Mutational analysis of a nanobody against a bacterial pyrophosphokinase

The target was bacterial 2-amino-4-hydroxy-6-hydroxymethyldihydropteridine pyrophosphokinase, an enzyme of folate biosynthesis. The site comprised a helical stretch and the neighbouring strands and loops. All structures and changes in binding were computed, and none was determined experimentally.

Target sequence: MHTVYLSLGSNIGNRKRAMREAIEKIGKEIGPVIRQSSLLETAPWGFESPNMFLNACVCVETDLPPRRLLDATQRIERDMGRLSKSTDGQYHDRIIDIDILLYDAVKVNEPDLQIPHPLMYERDFVMTPLQEVLVEK

Starting nanobody: QVKLEESGGGLVQAGRSLRLSCAASEHLDNLQIMGWFRQAPGKERESVAVIVIVIGVTSYADSVKGRFTISRDNAKKTLYLQMNSLKPEDTAVYYCAAWTGKNGGRPSWGQGTQVTVSS

Predicted starting complex, target first:
């Protein structure tokens, strides 16, 4: 069992429903969700959009190693993305984004997998929800 | 389990500054996250400031942004909280916490240090 923190973001359609569905899928496919933050509304990062994000963080226990965890988060993103119209390019509006923030006290530095996540350097939309899930209510 | 010991609390006038210290029993680089929490009488414990150790990223409660600064000294195995422009509402027991990523994601806590801000 490993303790991991995942950041979630949604800025298209029914954002609250997307967040709830993602957390349910995480619980089923990755492992038990131990703690969950409130939803934080923020402006888009890294691209222009009139659509505001909802952001949250979850604390999850999992047996998945880091690479397998990444595969699972990406599959959930793709499965939920099939419900929306695809567009070209990167940094577009998204039904759901799921990022791995922390995995135990482990460091991973591979081209497509960095833990702790680089977004933690840049934005309160990651750190504020993370701060909420550090302790039990 | 990492052991934590806070110091530096006390009675201080509003508008003044105080620095809290938290000595850890092991190297800070072995830790995932450290932070300061506080609990005022009759209230729930609340997060004040946290730092992700390996990358140095910090986050603060809105009520203390611009006034408090979390920092660390790896050589001394010590976490700090610089508290400037103190207000009576900052009165609380302040706790240091550390996460190793083990123990089911639960932190180790210090015993706390009292901060009392008088008008």
């Amino acid at each position: 069992m490993h303790t991991v923190y995942l950041s979630l973001g949604s800025n298209i359609g029914n954002r609250k429903r997307a967040m709830r569905e993602a957390i349910e899928k995480i619980g089923k496919e990755i492992g038990p969700v131990i703690r969950q933050s409130s939803l934080l509304e923020t402006a888009p990062w890294g691209f222009e959009s009139p659509n505001m994000f909802l952001n949250a963080c979850v604390c999850v226990e999992t047996d998945l190693p880091p690479r397998r965890l990444l595969d699972a988060t990406q599959r959930i993103e793709r499965d939920m993305g099939r419900l929306s119209k695809s567009t070209d390019g990167q940094y577009h509006d998204r039904i759901i984004d799921i990022d791995i923030l922390l995995y135990d006290a482990v460091k991973v530095n591979e081209p497509d997998l960095q833990i702790p996540h680089p977004l933690m350097y840049e934005r309160d939309f990651v750190m504020t929800p993370l701060q909420e899930v550090l302790v039990e209510k | 389990q990492v052991k934590l010991e806070e110091s530096g609390g006390g009675l201080v006038q509003a508008g003044r500054s105080l620095r809290l210290s938290c000595a850890a029993s092991e190297h800070l680089d072995n830790l995932q996250i450290m932070g300061w929490f506080r609990q005022a009488p009759g209230k729930e414990r609340e997060s004040v400031a946290v730092i992700v150790i390996v990358i140095g990223v910090t986050s603060y409660a809105d009520s203390v942004k611009g006034r408090f600064t979390i920092s660390r000294d790896n050589a001394k195995k010590t976490l700090y909280l610089q508290m400037n422009s103190l207000k009576p509402e900052d009165t609380a027991v302040y706790y240091c916490a550390a996460w190793t990523g083990k123990n089911g994601g639960r932190p180790s806590w210090g015993q706390g240090t009292q901060v009392t801000v008088s008008s």

Numbering is sequential along each chain and follows no antibody scheme. Every mutation was in the nanobody and was made on the running best, initially the starting design.

Round 1 changed Thr100 to Trp and Arg106 to His in CDR3. The threonine had grazed target Asp104 and Ala105, and the arginine target Glu136. Predicted affinity was essentially unchanged, and the starting design was kept. Trp100 found no stable partner and His106 only brushed the target, suggesting that neither ring added useful packing.

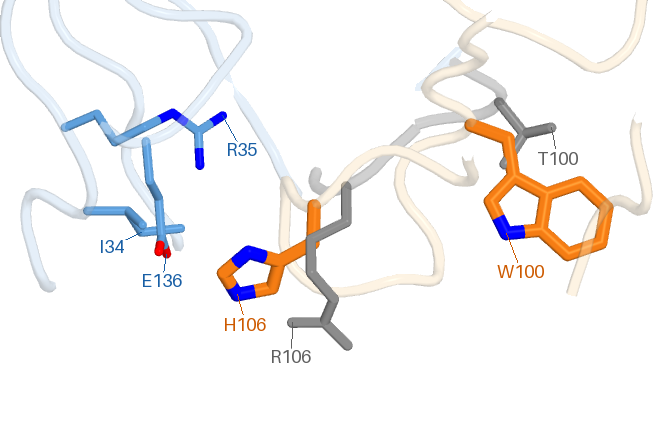
Arg106 to His and Thr100 to Trp near target Ile34, Arg35 and Glu136, with old side chains gray, new ones orange and target residues blue. Throughout, dashed lines are the polar contacts of just the one model drawn; the discussion ignores those that don't recur across predictions.

Round 2 combined Asn30 to Pro, Ser59 to Tyr and Trp99 to Asn, one in each CDR. Asn30 had been peripheral, Ser59 had touched target Met127 and hydrogen-bonded to Gln131, and Trp99 had lain against target Leu134, hydrogen-bonding to its backbone. Predicted affinity fell sharply. Tyr59 and Asn99 formed hydrogen bonds to target Thr128 and Tyr5, respectively, but both tryptophan contacts vanished. Their loss was a plausible cause, though it was not tested alone.

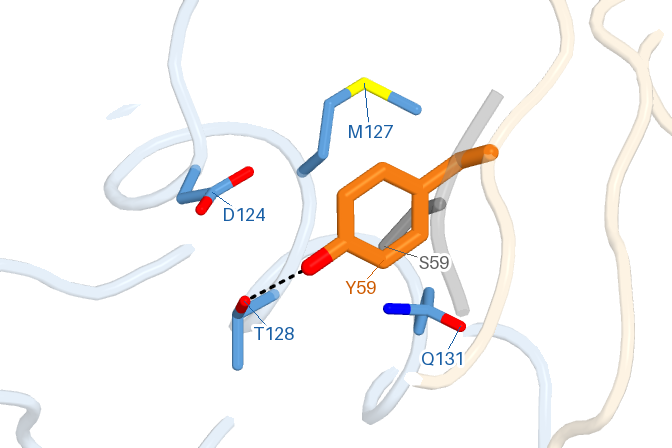
Ser59 to Tyr beside target Asp124, Met127, Thr128 and Gln131.

Round 3 introduced Val52 to Phe and Ile55 to Asp in CDR2, with Gly101 to Pro in CDR3. Val52 had contacted target Met120 and Met127, Ile55 target Pro116, Met120 and Tyr121, and Gly101 very little. Expected affinity stayed about level, so none was retained. Phe52 reached more of the target, whereas Asp55 touched only target Tyr121; gains and losses may have cancelled.

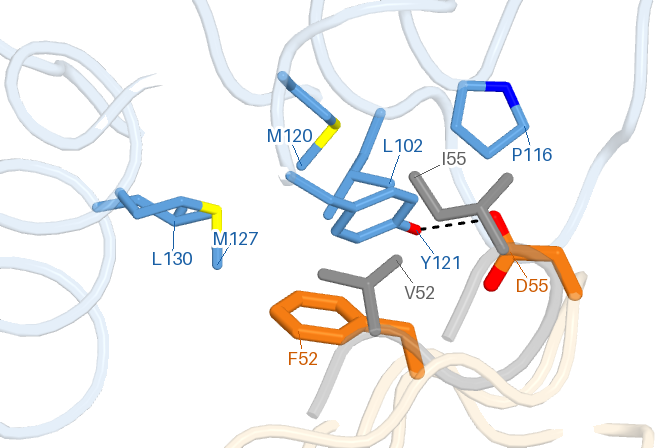
Val52 to Phe and Ile55 to Asp among target Leu102, Pro116, Met120, Tyr121, Met127 and Leu130.

In round 4, Ser59 to Tyr accompanied Gly105 to Asp and Pro107 to Thr in CDR3. Ser59 had hydrogen-bonded to target Gln131 and the Gly105 backbone to target Arg35, while Pro107 had skimmed target Leu134 and Val135. The set was expected to reduce affinity greatly. The complex could not be modelled reliably, leaving the cause unresolved.

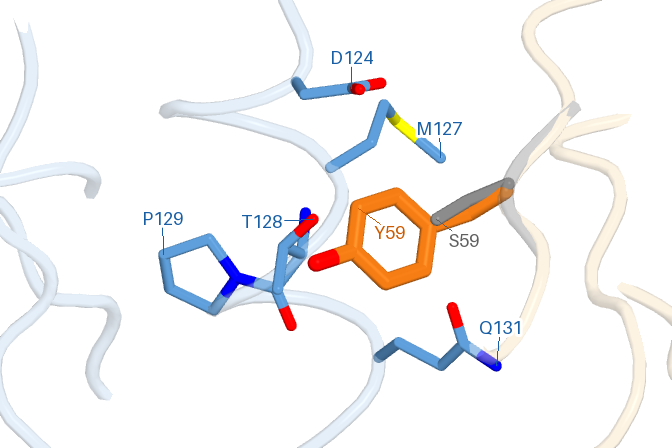
Ser59 to Tyr, overlaid on the earlier design's pose, near target Met127, Thr128 and Gln131.

Round 5 changed Val54 to Asp and Val57 to Leu in CDR2. Val54 had rested on target Lys107 and Pro116, and Val57 on target Met120, Tyr121 and Met127. A large fall in predicted affinity followed. No dependable binding geometry emerged, so the effects of the added charge and the longer side chain could not be separated.

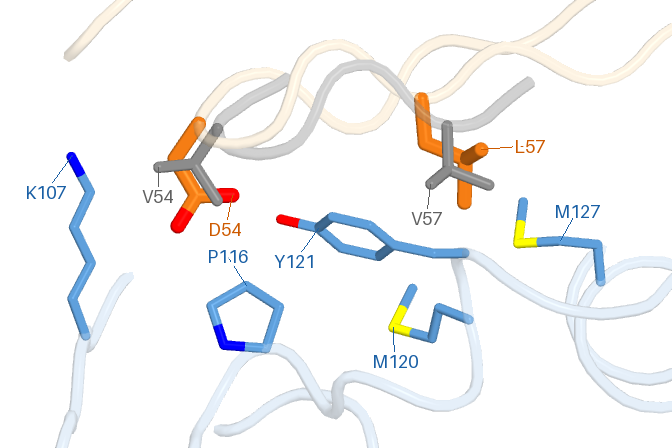
Val57 to Leu and Val54 to Asp with target Lys107, Pro116, Met120, Tyr121 and Met127.

Round 6 paired Val54 to Asp, again beside target Lys107, with Ile33 to Tyr in CDR1, where isoleucine had contacted target Leu102 and Leu134. Predicted affinity fell steeply, and the nanobody's placement was uncertain. A hydroxyl group might have been poorly suited to the two leucines, but neither mutation could be blamed individually.

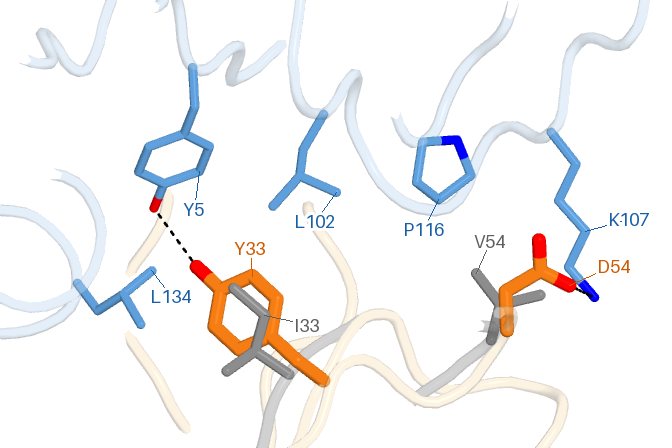
Ile33 to Tyr and Val54 to Asp near target Leu102, Lys107, Pro116 and Leu134.

Round 7 tested Ile55 to Val and Val57 to Ile, at positions that both touched target Met120 and Tyr121. The exchange was expected to reduce affinity. Ile57 kept the same partners, but Val55 lost target Met120, and a salt bridge between nanobody Lys65 and target Asp124 disappeared. Valine may have been too short at position 55.

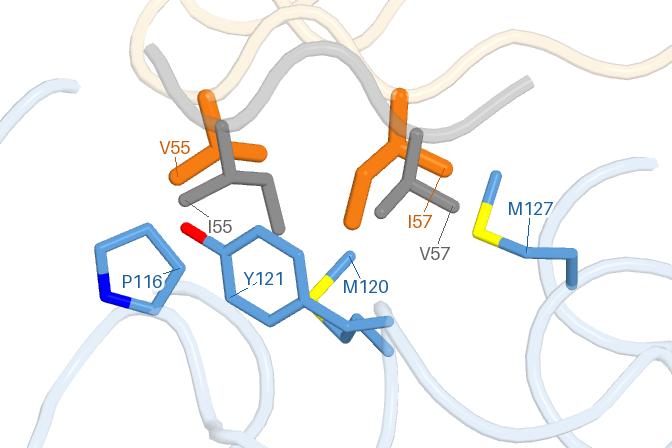
Val57 to Ile and Ile55 to Val against target Pro116, Met120, Tyr121 and Met127.

Round 8 combined Ile55 to Val with Gly101 to Tyr. The isoleucine had spanned target Pro116, Met120 and Tyr121, and the glycine had grazed target Thr3 and Asp104. Predicted affinity fell far below that of the running best. Tyr101 gained packing against target Asp104 and Ala105, but Val55 retained only target Pro116, again suggesting insufficient reach.

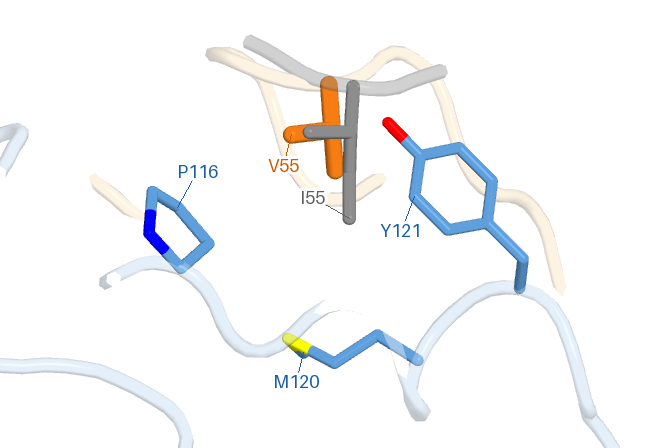
Ile55 to Val beside target Pro116, Met120 and Tyr121.

Round 9 made one mutation, Gly104 to Leu, at a CDR3 position that had lightly touched target Thr3, Arg35 and Glu61. Predicted affinity rose, and this variant became the running best. The leucine packed against target Thr3, Tyr5 and Asp104, and its backbone hydrogen-bonded to that tyrosine. It probably covered strand surface that glycine, lacking a side chain, had left exposed.

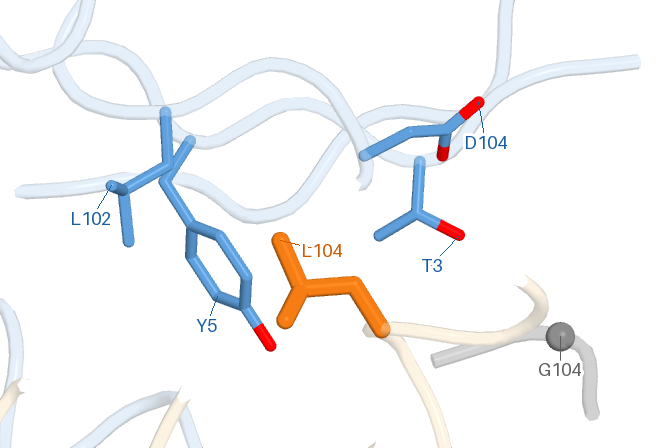
Gly104 to Leu near target Thr3, Tyr5, Leu102 and Asp104, with the old nanobody overlaid on the new pose.

Round 10 introduced Val50 to Asp in CDR2, together with Gly101 to Asp and Leu104 to Arg. Val50 had contacted target Gln131 and Leu134, Gly101 had been marginal, and Leu104 had held its new strand contacts. These mutations were expected to reduce affinity severely. No reliable complex was obtained, although the cost of burying charges at formerly nonpolar contacts offered a possible explanation.

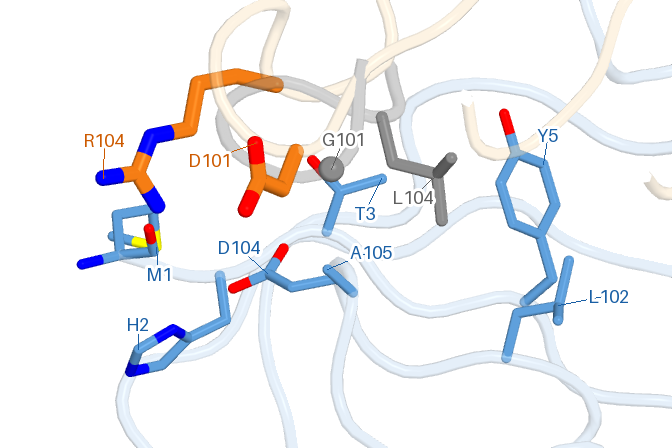
Leu104 to Arg and Gly101 to Asp, overlaid on the earlier design's pose, near target Thr3, Tyr5, Asp104 and Ala105.

Round 11 examined Val52 to Phe alone; in the running best, this valine contacted target Met120. Predicted affinity fell. The ring met target Met127 and Leu130 instead, while nanobody Ile33, Ile55 and Val57 each lost packing. Its bulk probably disturbed its neighbours, a cost that the different sequence context of round 3 may have masked.

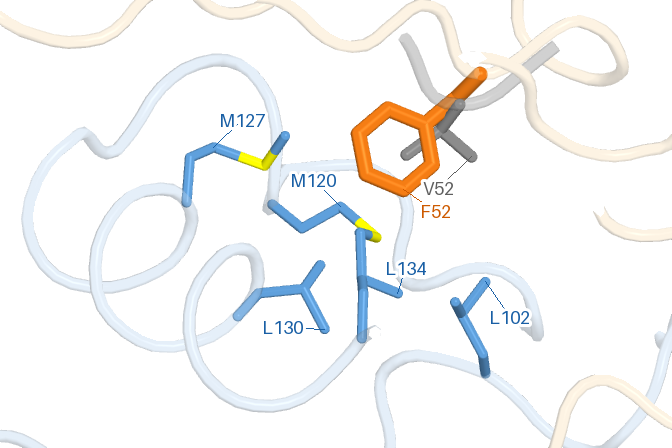
Val52 to Phe among target Leu102, Met120, Met127, Leu130 and Leu134.

Round 12 changed Ile33 to Phe at the contact with target Leu102 and Leu134. There was little change in predicted affinity, and isoleucine was kept. Phenylalanine additionally reached target Tyr5 and Leu130, but nanobody Val50 and Ser59 lost packing against the helical stretch, which may have offset the gain.

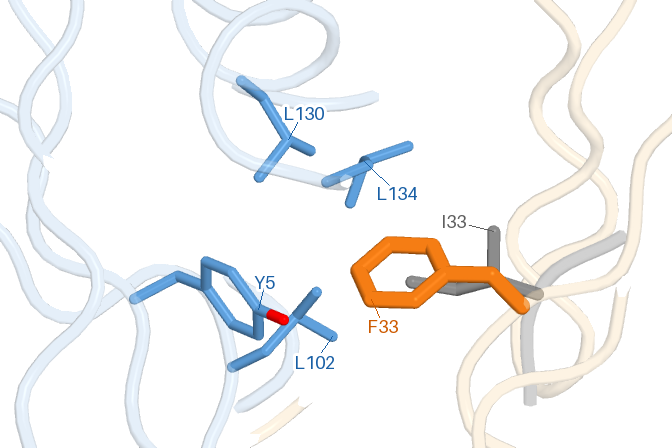
Ile33 to Phe with target Tyr5, Leu102, Leu130 and Leu134.

Round 13 paired Ile55 to Leu with Ser59 to Tyr. Ile55 had covered target Pro116, Met120 and Tyr121, while Ser59 had touched target Met127 and hydrogen-bonded to Gln131. The pair was expected to enhance affinity and joined Leu104 in the running best. Leu55 preserved the isoleucine's partners, and Tyr59 gave up the hydrogen bond but lay across target Met127, Thr128 and Gln131. Broader helix coverage may have helped, although neither mutation was isolated. The falls in rounds 2 and 4 therefore probably depended on the tyrosine's companion mutations.

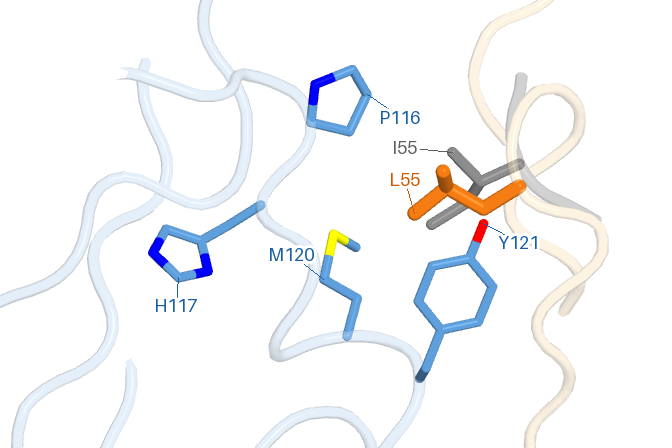
Ile55 to Leu beside target Pro116, His117, Met120 and Tyr121.

Round 14 changed Val50 to Lys and Thr58 to Asp in CDR2. The valine had rested on target Leu134, and the threonine had brushed target Met127. Predicted affinity fell substantially, with no trustworthy model of the complex. As in round 10, a charge at position 50 may have been incompatible with the opposing leucine.

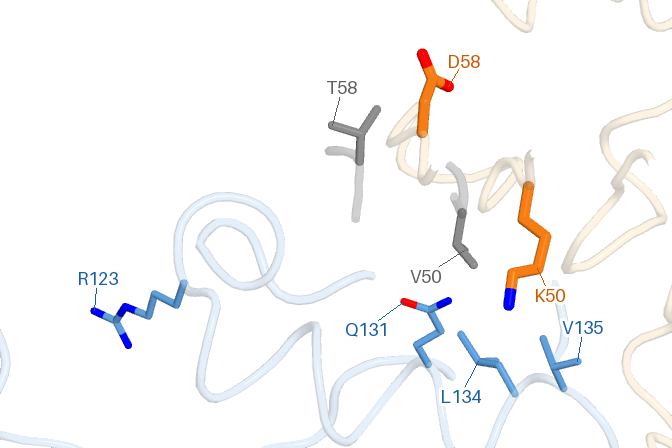
Val50 to Lys and Thr58 to Asp near target Arg123, Gln131, Leu134 and Val135.

Round 15 tested Ile33 to Leu, with the isoleucine then contacting target Leu134. The result was a large fall in predicted affinity. Leu33 touched both target Leu102 and Leu134, so the contacts did not explain the loss.

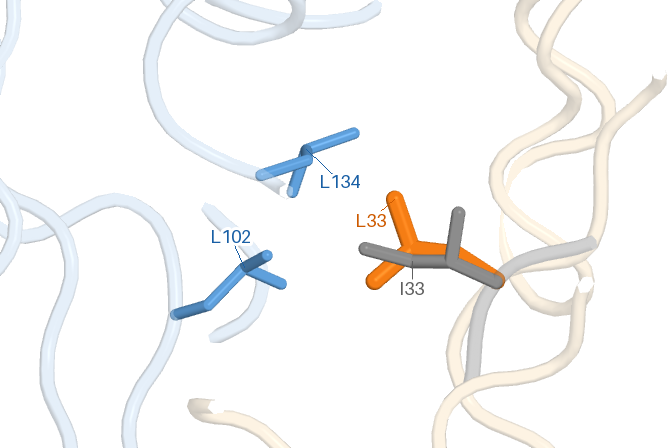
Ile33 to Leu beside target Leu102 and Leu134.

Round 16 combined Gln32 to Met in CDR1 with Val54 to Asp and Thr100 to Asp. Gln32 had touched target Ala105 and hydrogen-bonded to the backbone of target Asp104. Val54 had rested on target Lys107 and Pro116, and Thr100 had lacked a stable partner. Predicted affinity rose, and all three mutations were retained. Met32 packed against target Tyr5, Leu102, Asp104 and Ala105, Asp54 kept its packing and added a salt bridge to target Lys107, and Asp100 remained peripheral. The CDR3 backbone gained hydrogen bonds to target Thr3 and Arg35 but lost its bond to Tyr5. Nonpolar packing and charge pairing may both have contributed, but Asp54 had also appeared in rounds 5 and 6, so any benefit from it seemed to depend on context.

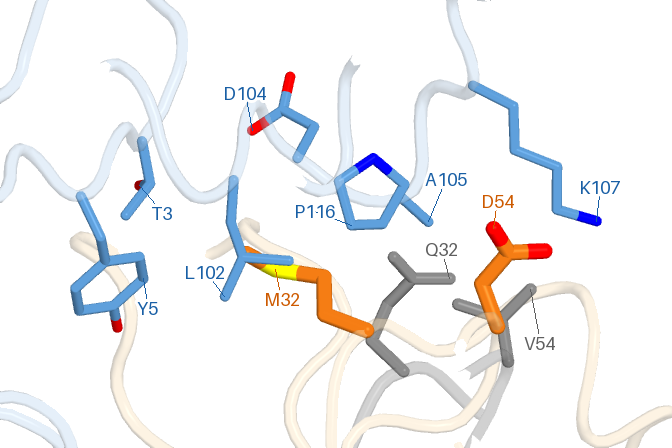
Gln32 to Met and Val54 to Asp with target Tyr5, Leu102, Asp104, Ala105, Lys107 and Pro116.

The round 16 design was the best overall, carrying Met32, Asp54, Leu55, Tyr59, Asp100 and Leu104. Its predicted affinity was far above that of the starting nanobody, and its interface was modelled with confidence.

Final nanobody: QVKLEESGGGLVQAGRSLRLSCAASEHLDNLMIMGWFRQAPGKERESVAVIVIDLGVTYYADSVKGRFTISRDNAKKTLYLQMNSLKPEDTAVYYCAAWDGKNLGRPSWGQGTQVTVSS

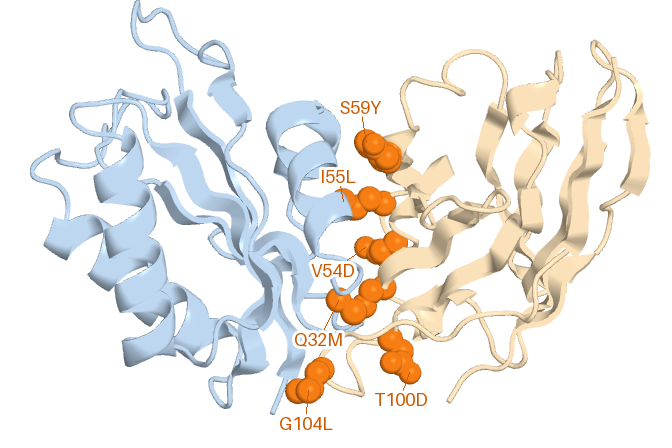
The final complex, with the target pale blue, the nanobody pale orange and side chains that differ from the start as orange spheres.

Overall, the predictions favored a largely nonpolar interface. Nanobody Ile33, Val50 and Trp99 gathered around target Leu134, while framework Phe37 and Trp109 covered target Val135. The target's Met120, Tyr121 and Met127 surface suited aliphatic CDR2 residues, with valine at 52 and 57 and the longer leucine or isoleucine at 55. Leucine at nanobody position 104 was the only mutation shown to raise predicted affinity alone. Flexible methionine at 32, an aromatic ring at 59 and an acid at 54 facing target Lys107 were favored within particular combinations. Polar contacts completed the interface, linking the CDR3 backbone to target Thr3 and Arg35, nanobody Ser47 to target Gln131, and nanobody Arg106 to target Glu136.

The predictions argued against leucine at nanobody position 33 and phenylalanine at 52. On the less direct evidence of combined mutations, they also disfavored a charge at 50, valine at 55 and the loss of Trp99. They tended to favor added packing only where the neighbouring nonpolar contacts were largely preserved.